# Editing a nanobody against a Neptunomonas protein-tyrosine-phosphatase

The surface this nanobody covers on a Neptunomonas protein-tyrosine-phosphatase is mostly loops, bordered by a few helical residues. It mixes exposed hydrophobic and aromatic side chains with charged groups and accessible backbone. All structures and binding effects described here are computed, and none has been measured.

Target sequence: MLRRIFEKVLKSEPESKVLVVCMENICRSPMAEGALKRQLELAGVGTRVKVESAGVIVSAPRSLPDVRAVSVSQTWNIDIRKVRSRKISTEDFFDYDYILAADQPVLNKLIAIKPANAHAVLSLFLTFAGNNEHADLPDPYFGTRAGFETIMDLIGGAAPSIVDRIVQEKLTPKG

Starting nanobody: QVQLQESGGGLVQAGGSLRLSCAASGNPDAILNVGWYRQAPGKEREFVAAIGALYDDLYADSVKGRFTISRDNAKNTVYLQMNSLKPEDTAVYYCASGMGSYWGQGTQVTVSS

Here is the predicted structure of the unmutated complex.
């Protein structure tokens, strides 16, 4: 009895998986991954939803996030220092329920490479949150720290709505 | 494992032209998002131009209309065509990929008046 209970807990899978995707997985998507993870923890569902991030063009795989992304995330009590850049794979379209693109060019690329039989829902990150004022998370790389702060404000503002939607659509109600 | 090699620098008279090359090896995605930067003696390195896979090309205001960035995928090479050169364009020019993870060694451009 007790041994089987421990084995079941050790083998349990999340009820849903979310992948956030930007260009190179260095700036926007690591910040968004961290924000969604924190929001899921605050909502009491952190072990029920898995969040990761990736890039559509990753010229330097396994890279650390941009130091400005790390610094700005830390001011929100979000630690992204363990994120390592990776390219999105074909398998991701089968493994994730939601794949949320940072901007329209990334979304267009995801649509072009998604296998026809894959079930992943593709959307813009901010559109998925219901943001009518902004559709894109602009790429902050060639700008200053202020651009990263603006991106973090957009991400942090969107995270509660994204989590609420995932909970509503994918999580089994507790009895 | 990305290596970047700049070439094409040299001495040129003001008003002249040069074409810089950034040849990449290792990762086939290495030339999809490439930036050119330059550093004059005693100055900080500054952005010049960038070419992206999914975004419009970007140019610093000081070079708009004079410089053109381009890519030849078959040769795994990014080019910077520099026209109407001015003495203030004198610098070591660097290409970078991987959001600054990979840098070339630089190529000297000297524009004489």
């Amino acid at each position: 009895m007790l041994r089987r209970i421990f084995e079941k807990v050790l083998k349990s899978e999340p009820e849903s998986k979310v992948l956030v995707v930007c260009m190179e997985n260095i700036c926007r998507s690591p910040m968004a991954e961290g924000a969604l993870k924190r929001q899921l923890e605050l909502a009491g569902v952190g072990t029920r939803v898995k969040v990761e991030s990736a890039g559509v063009i990753v010229s330097a795989p396994r890279s650390l996030p941009d130091v400005r992304a790390v610094s700005v995330s830390q001011t929100w009590n979000i630690d992204i220092r363990k994120v390592r850049s990776r390219k999105i794979s074909t398998e991701d379209f089968f493994d994730y329920d939601y794949i949320l693109a940072a901007d329209q060019p990334v979304l267009n690329k995801l649509i072009a490479i998604k296998p026809a039989n894959a079930h992943a829902v593709l959307s813009l990150f901010l559109t998925f949150a219901g943001n009518n004022e902004h559709a894109d998370l602009p790429d902050p790389y060639f700008g200053t720290r202020a651009g990263f702060e603006t991106i973090m404000d957009l991400i942090g503002g969107a995270a509660p709505s994204i989590v609420d939607r995932i909970v509503q659509e994918k999580l089994t109600p507790k009895g | 494992q990305v290596q970047l090699q700049e070439s094409g620098g040299g001495l040129v008279q003001a008003g002249g032209s040069l074409r810089l090359s950034c040849a990449a090896s290792g990762n086939p995605d290495a030339i999809l998002n490439v930036g050119w930067y330059r550093q004059a003696p005693g100055k900080e390195r500054e952005f010049v131009a960038a070419i992206g896979a999914l975004y419009d090309d970007l140019y610093a205001d000081s070079v708009k209309g004079r410089f053109t960035i381009s890519r030849d995928n078959a040769k795994n090479t990014v080019y910077l065509q520099m026209n109407s050169l001015k003495p203030e364009d004198t610098a070591v020019y660097y290409c970078a990929s991987g959001m600054g993870s990979y840098w070339g060694q630089g190529t000297q451009v000297t524009v004489s008046s």

Numbering runs sequentially along each chain, without an antibody numbering scheme. Each variant is built on and compared with the reference, meaning the best design so far.

## S97->D

Binder S97, in CDR3, only grazes target S59. Aspartate here is predicted to diminish binding sharply. The variant has no reliable bound structure, so any explanation is tentative, but a carboxylate may be too large or too costly to desolvate here.

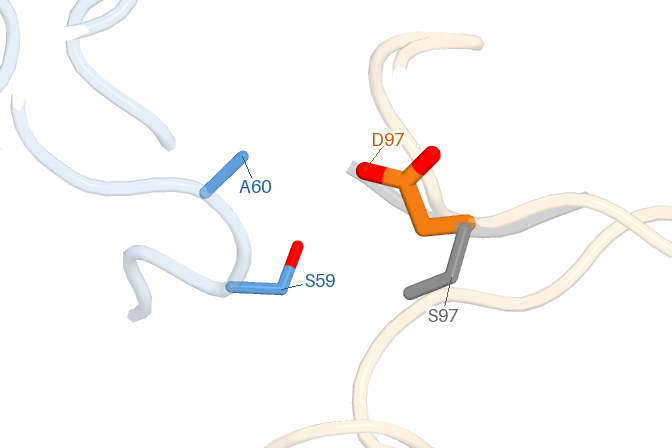
S97->D near target S59 and A60, overlaid on the reference pose, with the old side chain gray, the new one orange and target residues blue. Here and below, any dashes link polar atoms that lie close in one sampled model; the text follows the consensus of the predictions, so the two can differ.

## S101->R

Binder S101, also in CDR3, makes faint contact with target A60 and S63. The arginine variant is expected to be a stronger binder and becomes the reference. R101 lies against A60 and hydrogen-bonds to S63, so its length and polar tip probably engage a loop that serine hardly reaches.

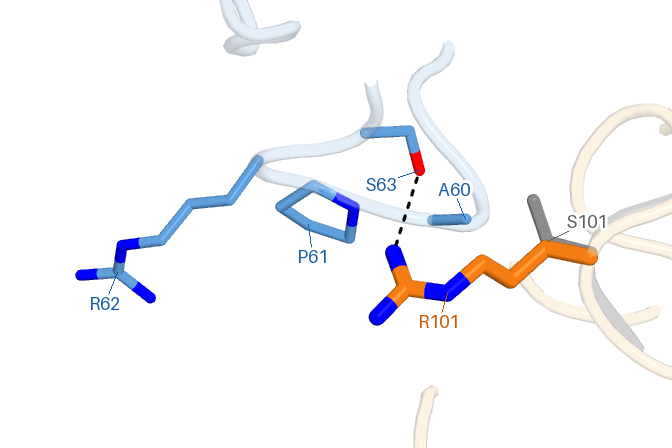
S101->R beside target A60, P61, R62 and S63.

## M99->P

Binder M99 in CDR3 rests against target E24, I26 and Y141, and its backbone hydrogen-bonds to Y141. Proline is predicted to be strongly deleterious, with no dependable pose to inspect. Its ring removes the backbone NH and restricts the loop's shape, and either could contribute.

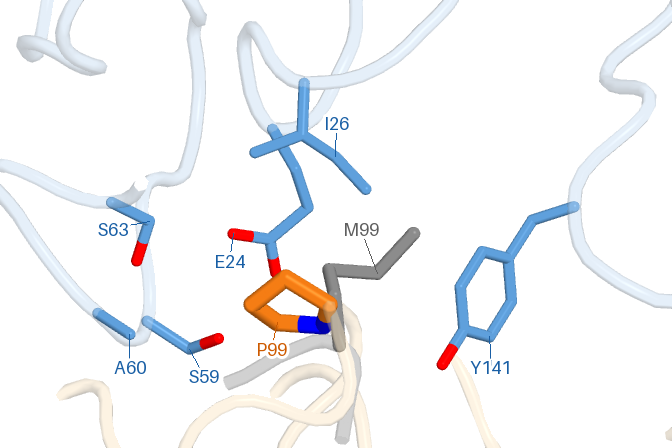
M99->P among target E24, I26, S59, A60, S63 and Y141.

## G98->D

Binder G98 forms a backbone hydrogen bond to target S59. With aspartate, the nanobody is expected to be a much weaker binder, and its placement becomes uncertain. A side chain may crowd this spot, and nearby target E24 could also repel the charge.

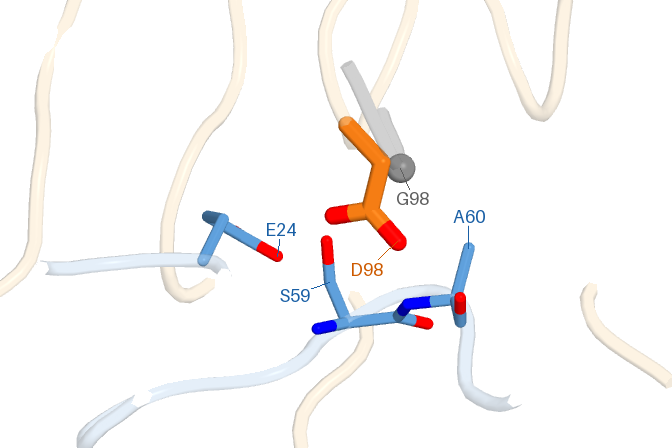
G98->D overlaid on the reference pose, near target E24, S59 and A60.

## G98->S

Here the same glycine, with its backbone bond to target S59, takes a small, uncharged side chain. This too is predicted to diminish binding greatly, and no trustworthy complex emerges. Charge alone therefore cannot explain both results: the loop probably needs glycine's tiny size or backbone freedom.

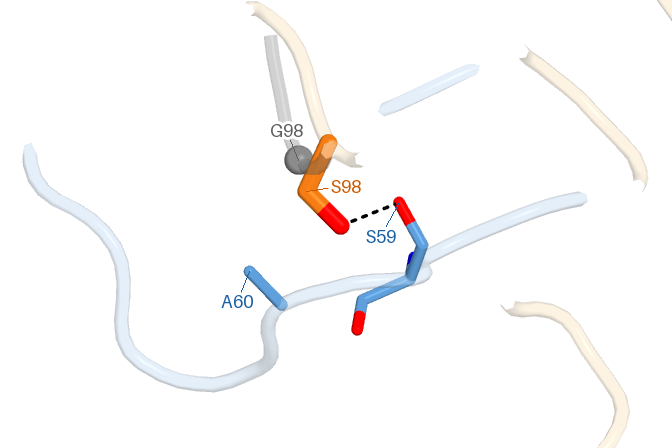
G98->S next to target S59 and A60.

## S97->N

Binder S97, lightly touching target S59, becomes the neutral counterpart of aspartate. The edit is predicted to be highly deleterious and leaves the binding mode unresolved. Since asparagine and aspartate are similar in size, limited room is a likelier shared cause than charge.

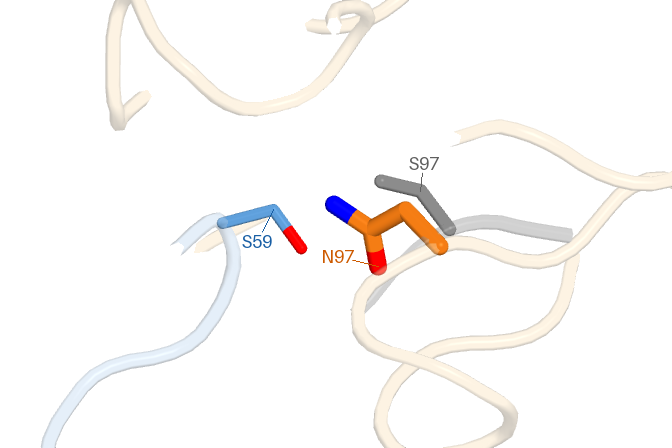
S97->N next to target S59.

## Y55->L

Binder Y55 in CDR2 contacts target M23, D103, P105 and D139, and hydrogen-bonds to R28 and D103. A far weaker binder is expected with leucine, for which no convincing pose appears. Leucine stays hydrophobic but has neither ring nor hydroxyl, and this mixed polar and nonpolar site probably uses both.

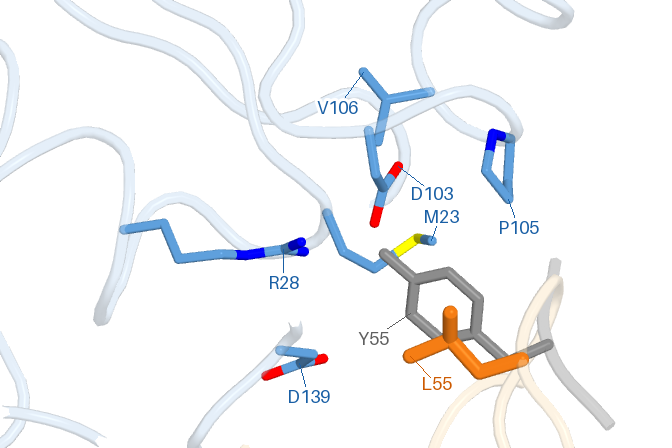
Y55->L amid target M23, R28, D103, P105, V106 and D139.

## M99->Y

Binder M99 touches target E24, I26 and Y141, with a backbone bond to Y141. Tyrosine is predicted to boost binding, and the edit is carried forward.

Y99 keeps the backbone bond, sits against E24, D139 and Y141, and adds a hydrogen bond to D139, a plausible source of the gain. Neighbors shift too: binder D29 gains a backbone bond to target S59 and binder N33 meets target M23, while binder G98 and R101 lose their bonds to target S59 and S63.

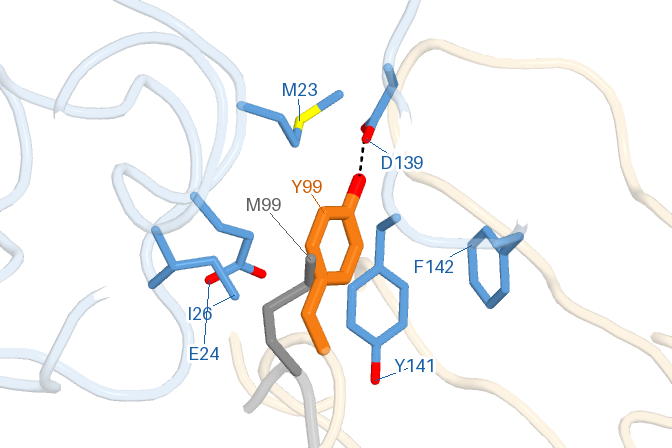
M99->Y among target M23, E24, I26, D139, Y141 and F142.

## G100->L

Binder G100 hydrogen-bonds through its backbone to target Y141. Leucine is predicted to diminish binding severely. No credible complex is available to show why, though a bulky side chain could obstruct the close approach to Y141 or distort CDR3.

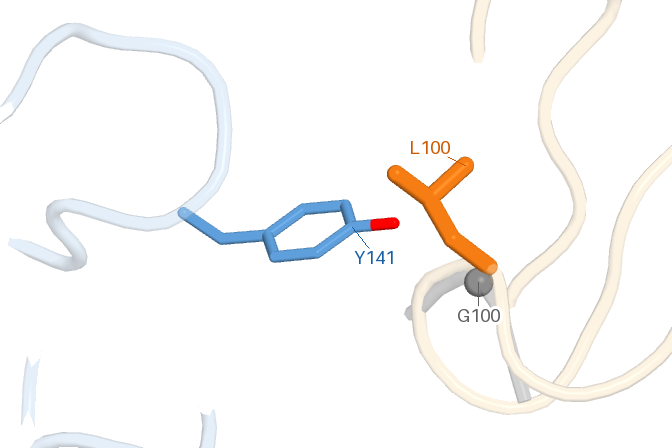
G100->L beside target Y141.

## Y99->H

Binder Y99 contacts target E24, D139 and Y141, bonding to D139 and, through its backbone, to Y141. The histidine variant is expected to be a weaker binder, so tyrosine stays.

H99 touches E24, I26 and Y141 and retains the backbone bond, but the shorter ring makes no bond to D139. Binder G100 also loses its bond to Y141. These losses apparently outweigh the restored bonds from binder G98 and R101.

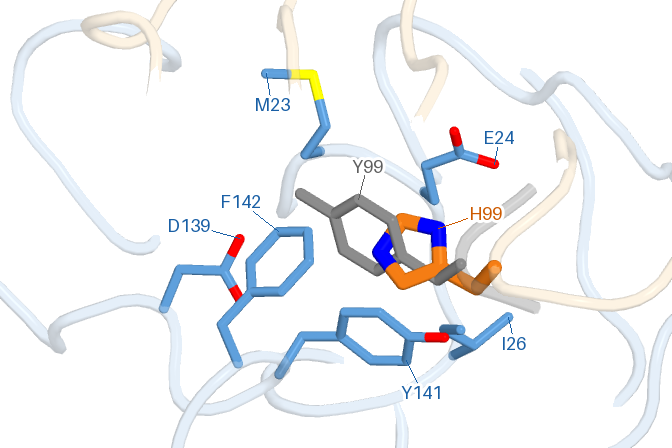
Y99->H among target M23, E24, I26, D139, Y141 and F142.

## G52->R

Binder G52 in CDR2 has no consistent contact with the target. Arginine is predicted to be beneficial, giving a new reference. R52 lies against target F142, while binder L54 picks up target V106 and binder Y99 picks up target M23. Arginine may fill unused space while bringing positive charge toward acidic target D139.

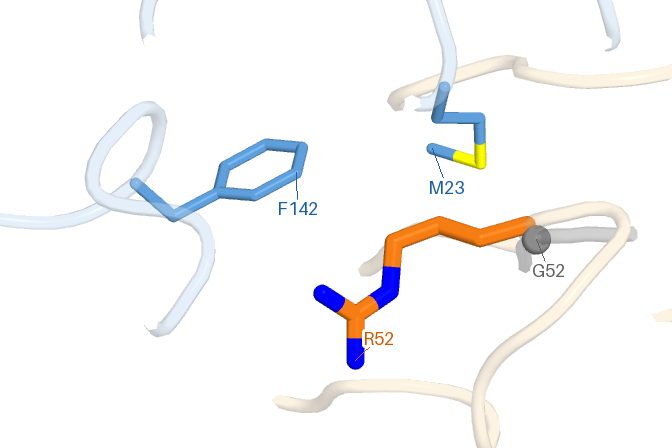
G52->R near target M23 and F142.

## R52->Y

Binder R52 leans on target F142. Swapping it for tyrosine is predicted to diminish binding, and arginine is retained. Y52 still touches F142, although binder Y99 loses target M23. Covering F142 thus seems insufficient, and arginine's charge or flexibility probably matters too.

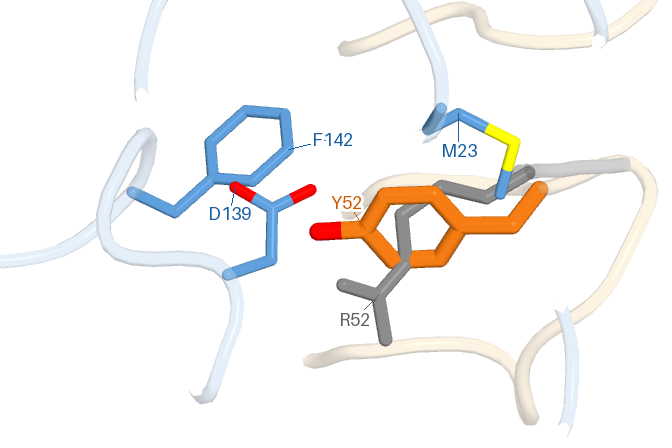
R52->Y near target M23, D139 and F142.

## Y99->T

In the current reference, binder Y99 contacts target M23, E24, I26, Y141 and F142, with a hydrogen bond to D139 and a backbone bond to Y141. Threonine is expected to make a stronger binder, and it is carried forward.

T99 gives up both bonds, nestles against E24, I26 and S63, and hydrogen-bonds to S63. In CDR1, binder N27 gains contact with target P61, and binder D29 meets target I57 and bonds to the V58 backbone. The smaller residue may let the nanobody settle closer to this loop while still supplying a hydroxyl.

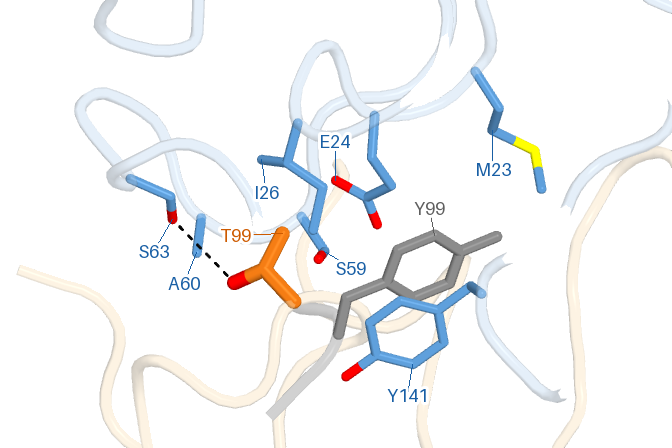
Y99->T among target M23, E24, I26, S59, A60, S63 and Y141.

## D56->E

Binder D56 in CDR2 makes no lasting target contact. Lengthening it to glutamate is predicted to be neutral, and the reference is unchanged. E56 also stays clear of the target, which fits a conservative edit outside the interface.

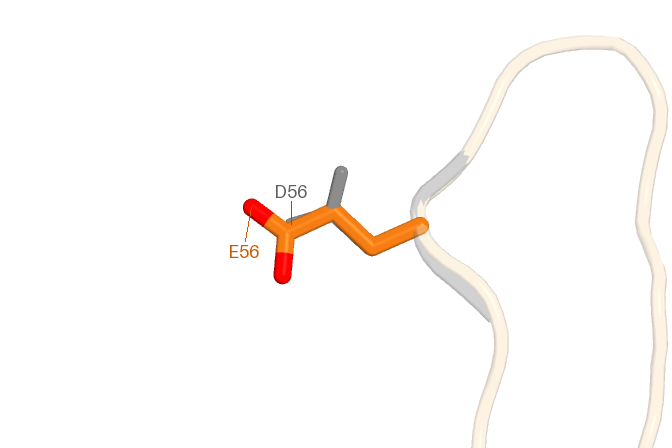
D56->E, with no target residue close enough to draw.

## V34->I

Binder V34 in CDR1 likewise has no stable contact with the target. Isoleucine is expected to leave binding about the same and is not adopted. I34 gains no contact, and the nanobody apparently accommodates the extra carbon.

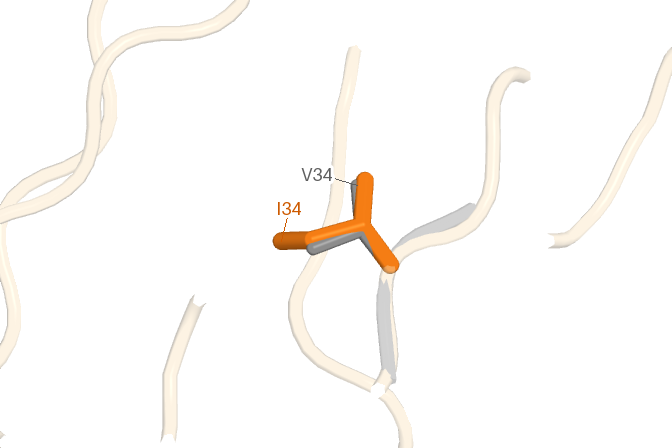
V34->I, with no target residue near enough to show.

## T99->F

Binder T99 sits against target E24, I26 and S63 and hydrogen-bonds to S63. Phenylalanine is predicted to be strongly deleterious.

F99 touches E24, I26 and Y141 and recovers the backbone bond to Y141, and binder R101 bonds to S63. However, binder N27 loses target P61 and binder D29 loses target V58. The likely problem is tyrosine's bulk without a hydroxyl for either D139 or S63.

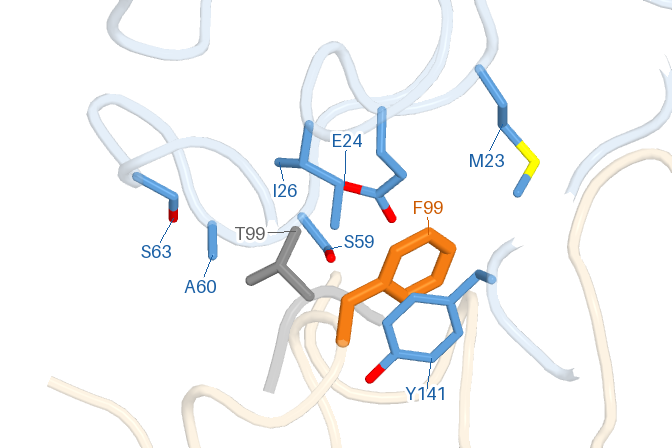
T99->F among target M23, E24, I26, S59, A60, S63 and Y141.

## T99->P

Binder T99, with its E24 and I26 contacts and its bond to target S63, now becomes proline. The variant is expected to be a weaker binder, so threonine stays.

This time proline does yield a pose, touching E24, I26 and Y141. Binder R101 takes over bonding to S63, but binder N27 loses its hold on target V58 and P61, and binder D29 loses target I57. Compactness alone seems insufficient without threonine's hydroxyl or its freer backbone.

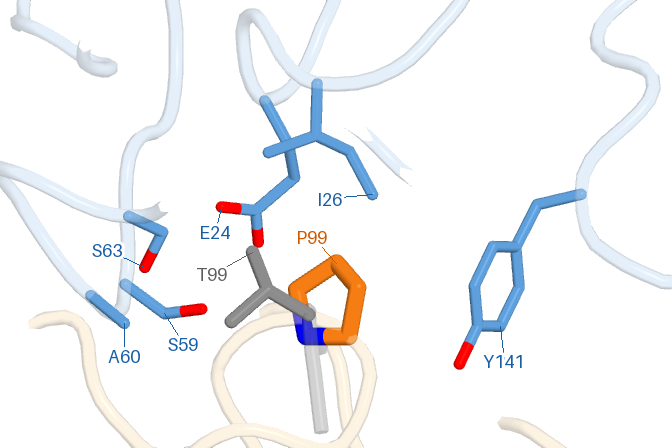
T99->P among target E24, I26, S59, A60, S63 and Y141.

## The resulting design

The best design carries G52->R + M99->T + S101->R, with position 99 reached by way of tyrosine. It is expected to be a much stronger binder than the starting nanobody, and its interface is modelled with confidence. In this complex, binder R52 also forms a salt bridge with target D139, and binder R101 bonds to the backbone of target P61 and R62.

Final sequence: QVQLQESGGGLVQAGGSLRLSCAASGNPDAILNVGWYRQAPGKEREFVAAIRALYDDLYADSVKGRFTISRDNAKNTVYLQMNSLKPEDTAVYYCASGTGRYWGQGTQVTVSS

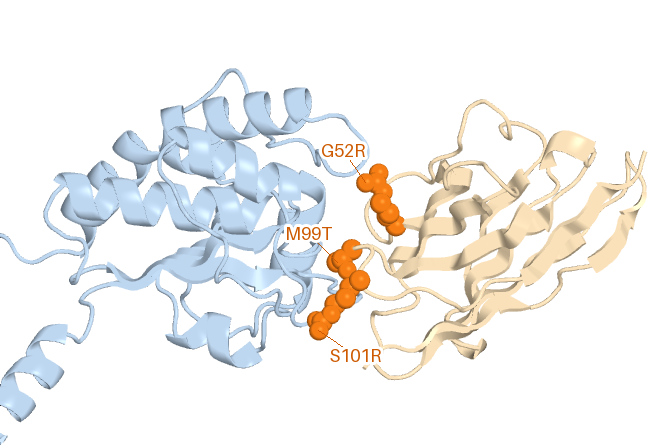
The whole final complex, with the target pale blue, the binder pale orange and side chains that differ from the start as orange spheres.

## What this target wants from a binder

In CDR2, the predictions favor tyrosine at 55, hydrogen-bonding to target R28 and D103, and arginine at 52, reaching target F142 and D139. In CDR3 they favor arginine at 101 along the target's A60 to S63 loop, and a side chain that makes a hydrogen bond at 99, where threonine does best and tyrosine also improves on methionine.

Other modelled contacts go untested by edits. Binder F47, A50 and L58 surround target F142, binder L32, A53 and L54 cover target I57, and binder D29 pairs with target K87.

The predictions argue against enlarging binder S97, G98 or G100, against leucine at 55 or tyrosine at 52, and against proline, histidine or phenylalanine at 99. Conservative edits at 34 and 56, which make no steady contact, offer no predicted gain.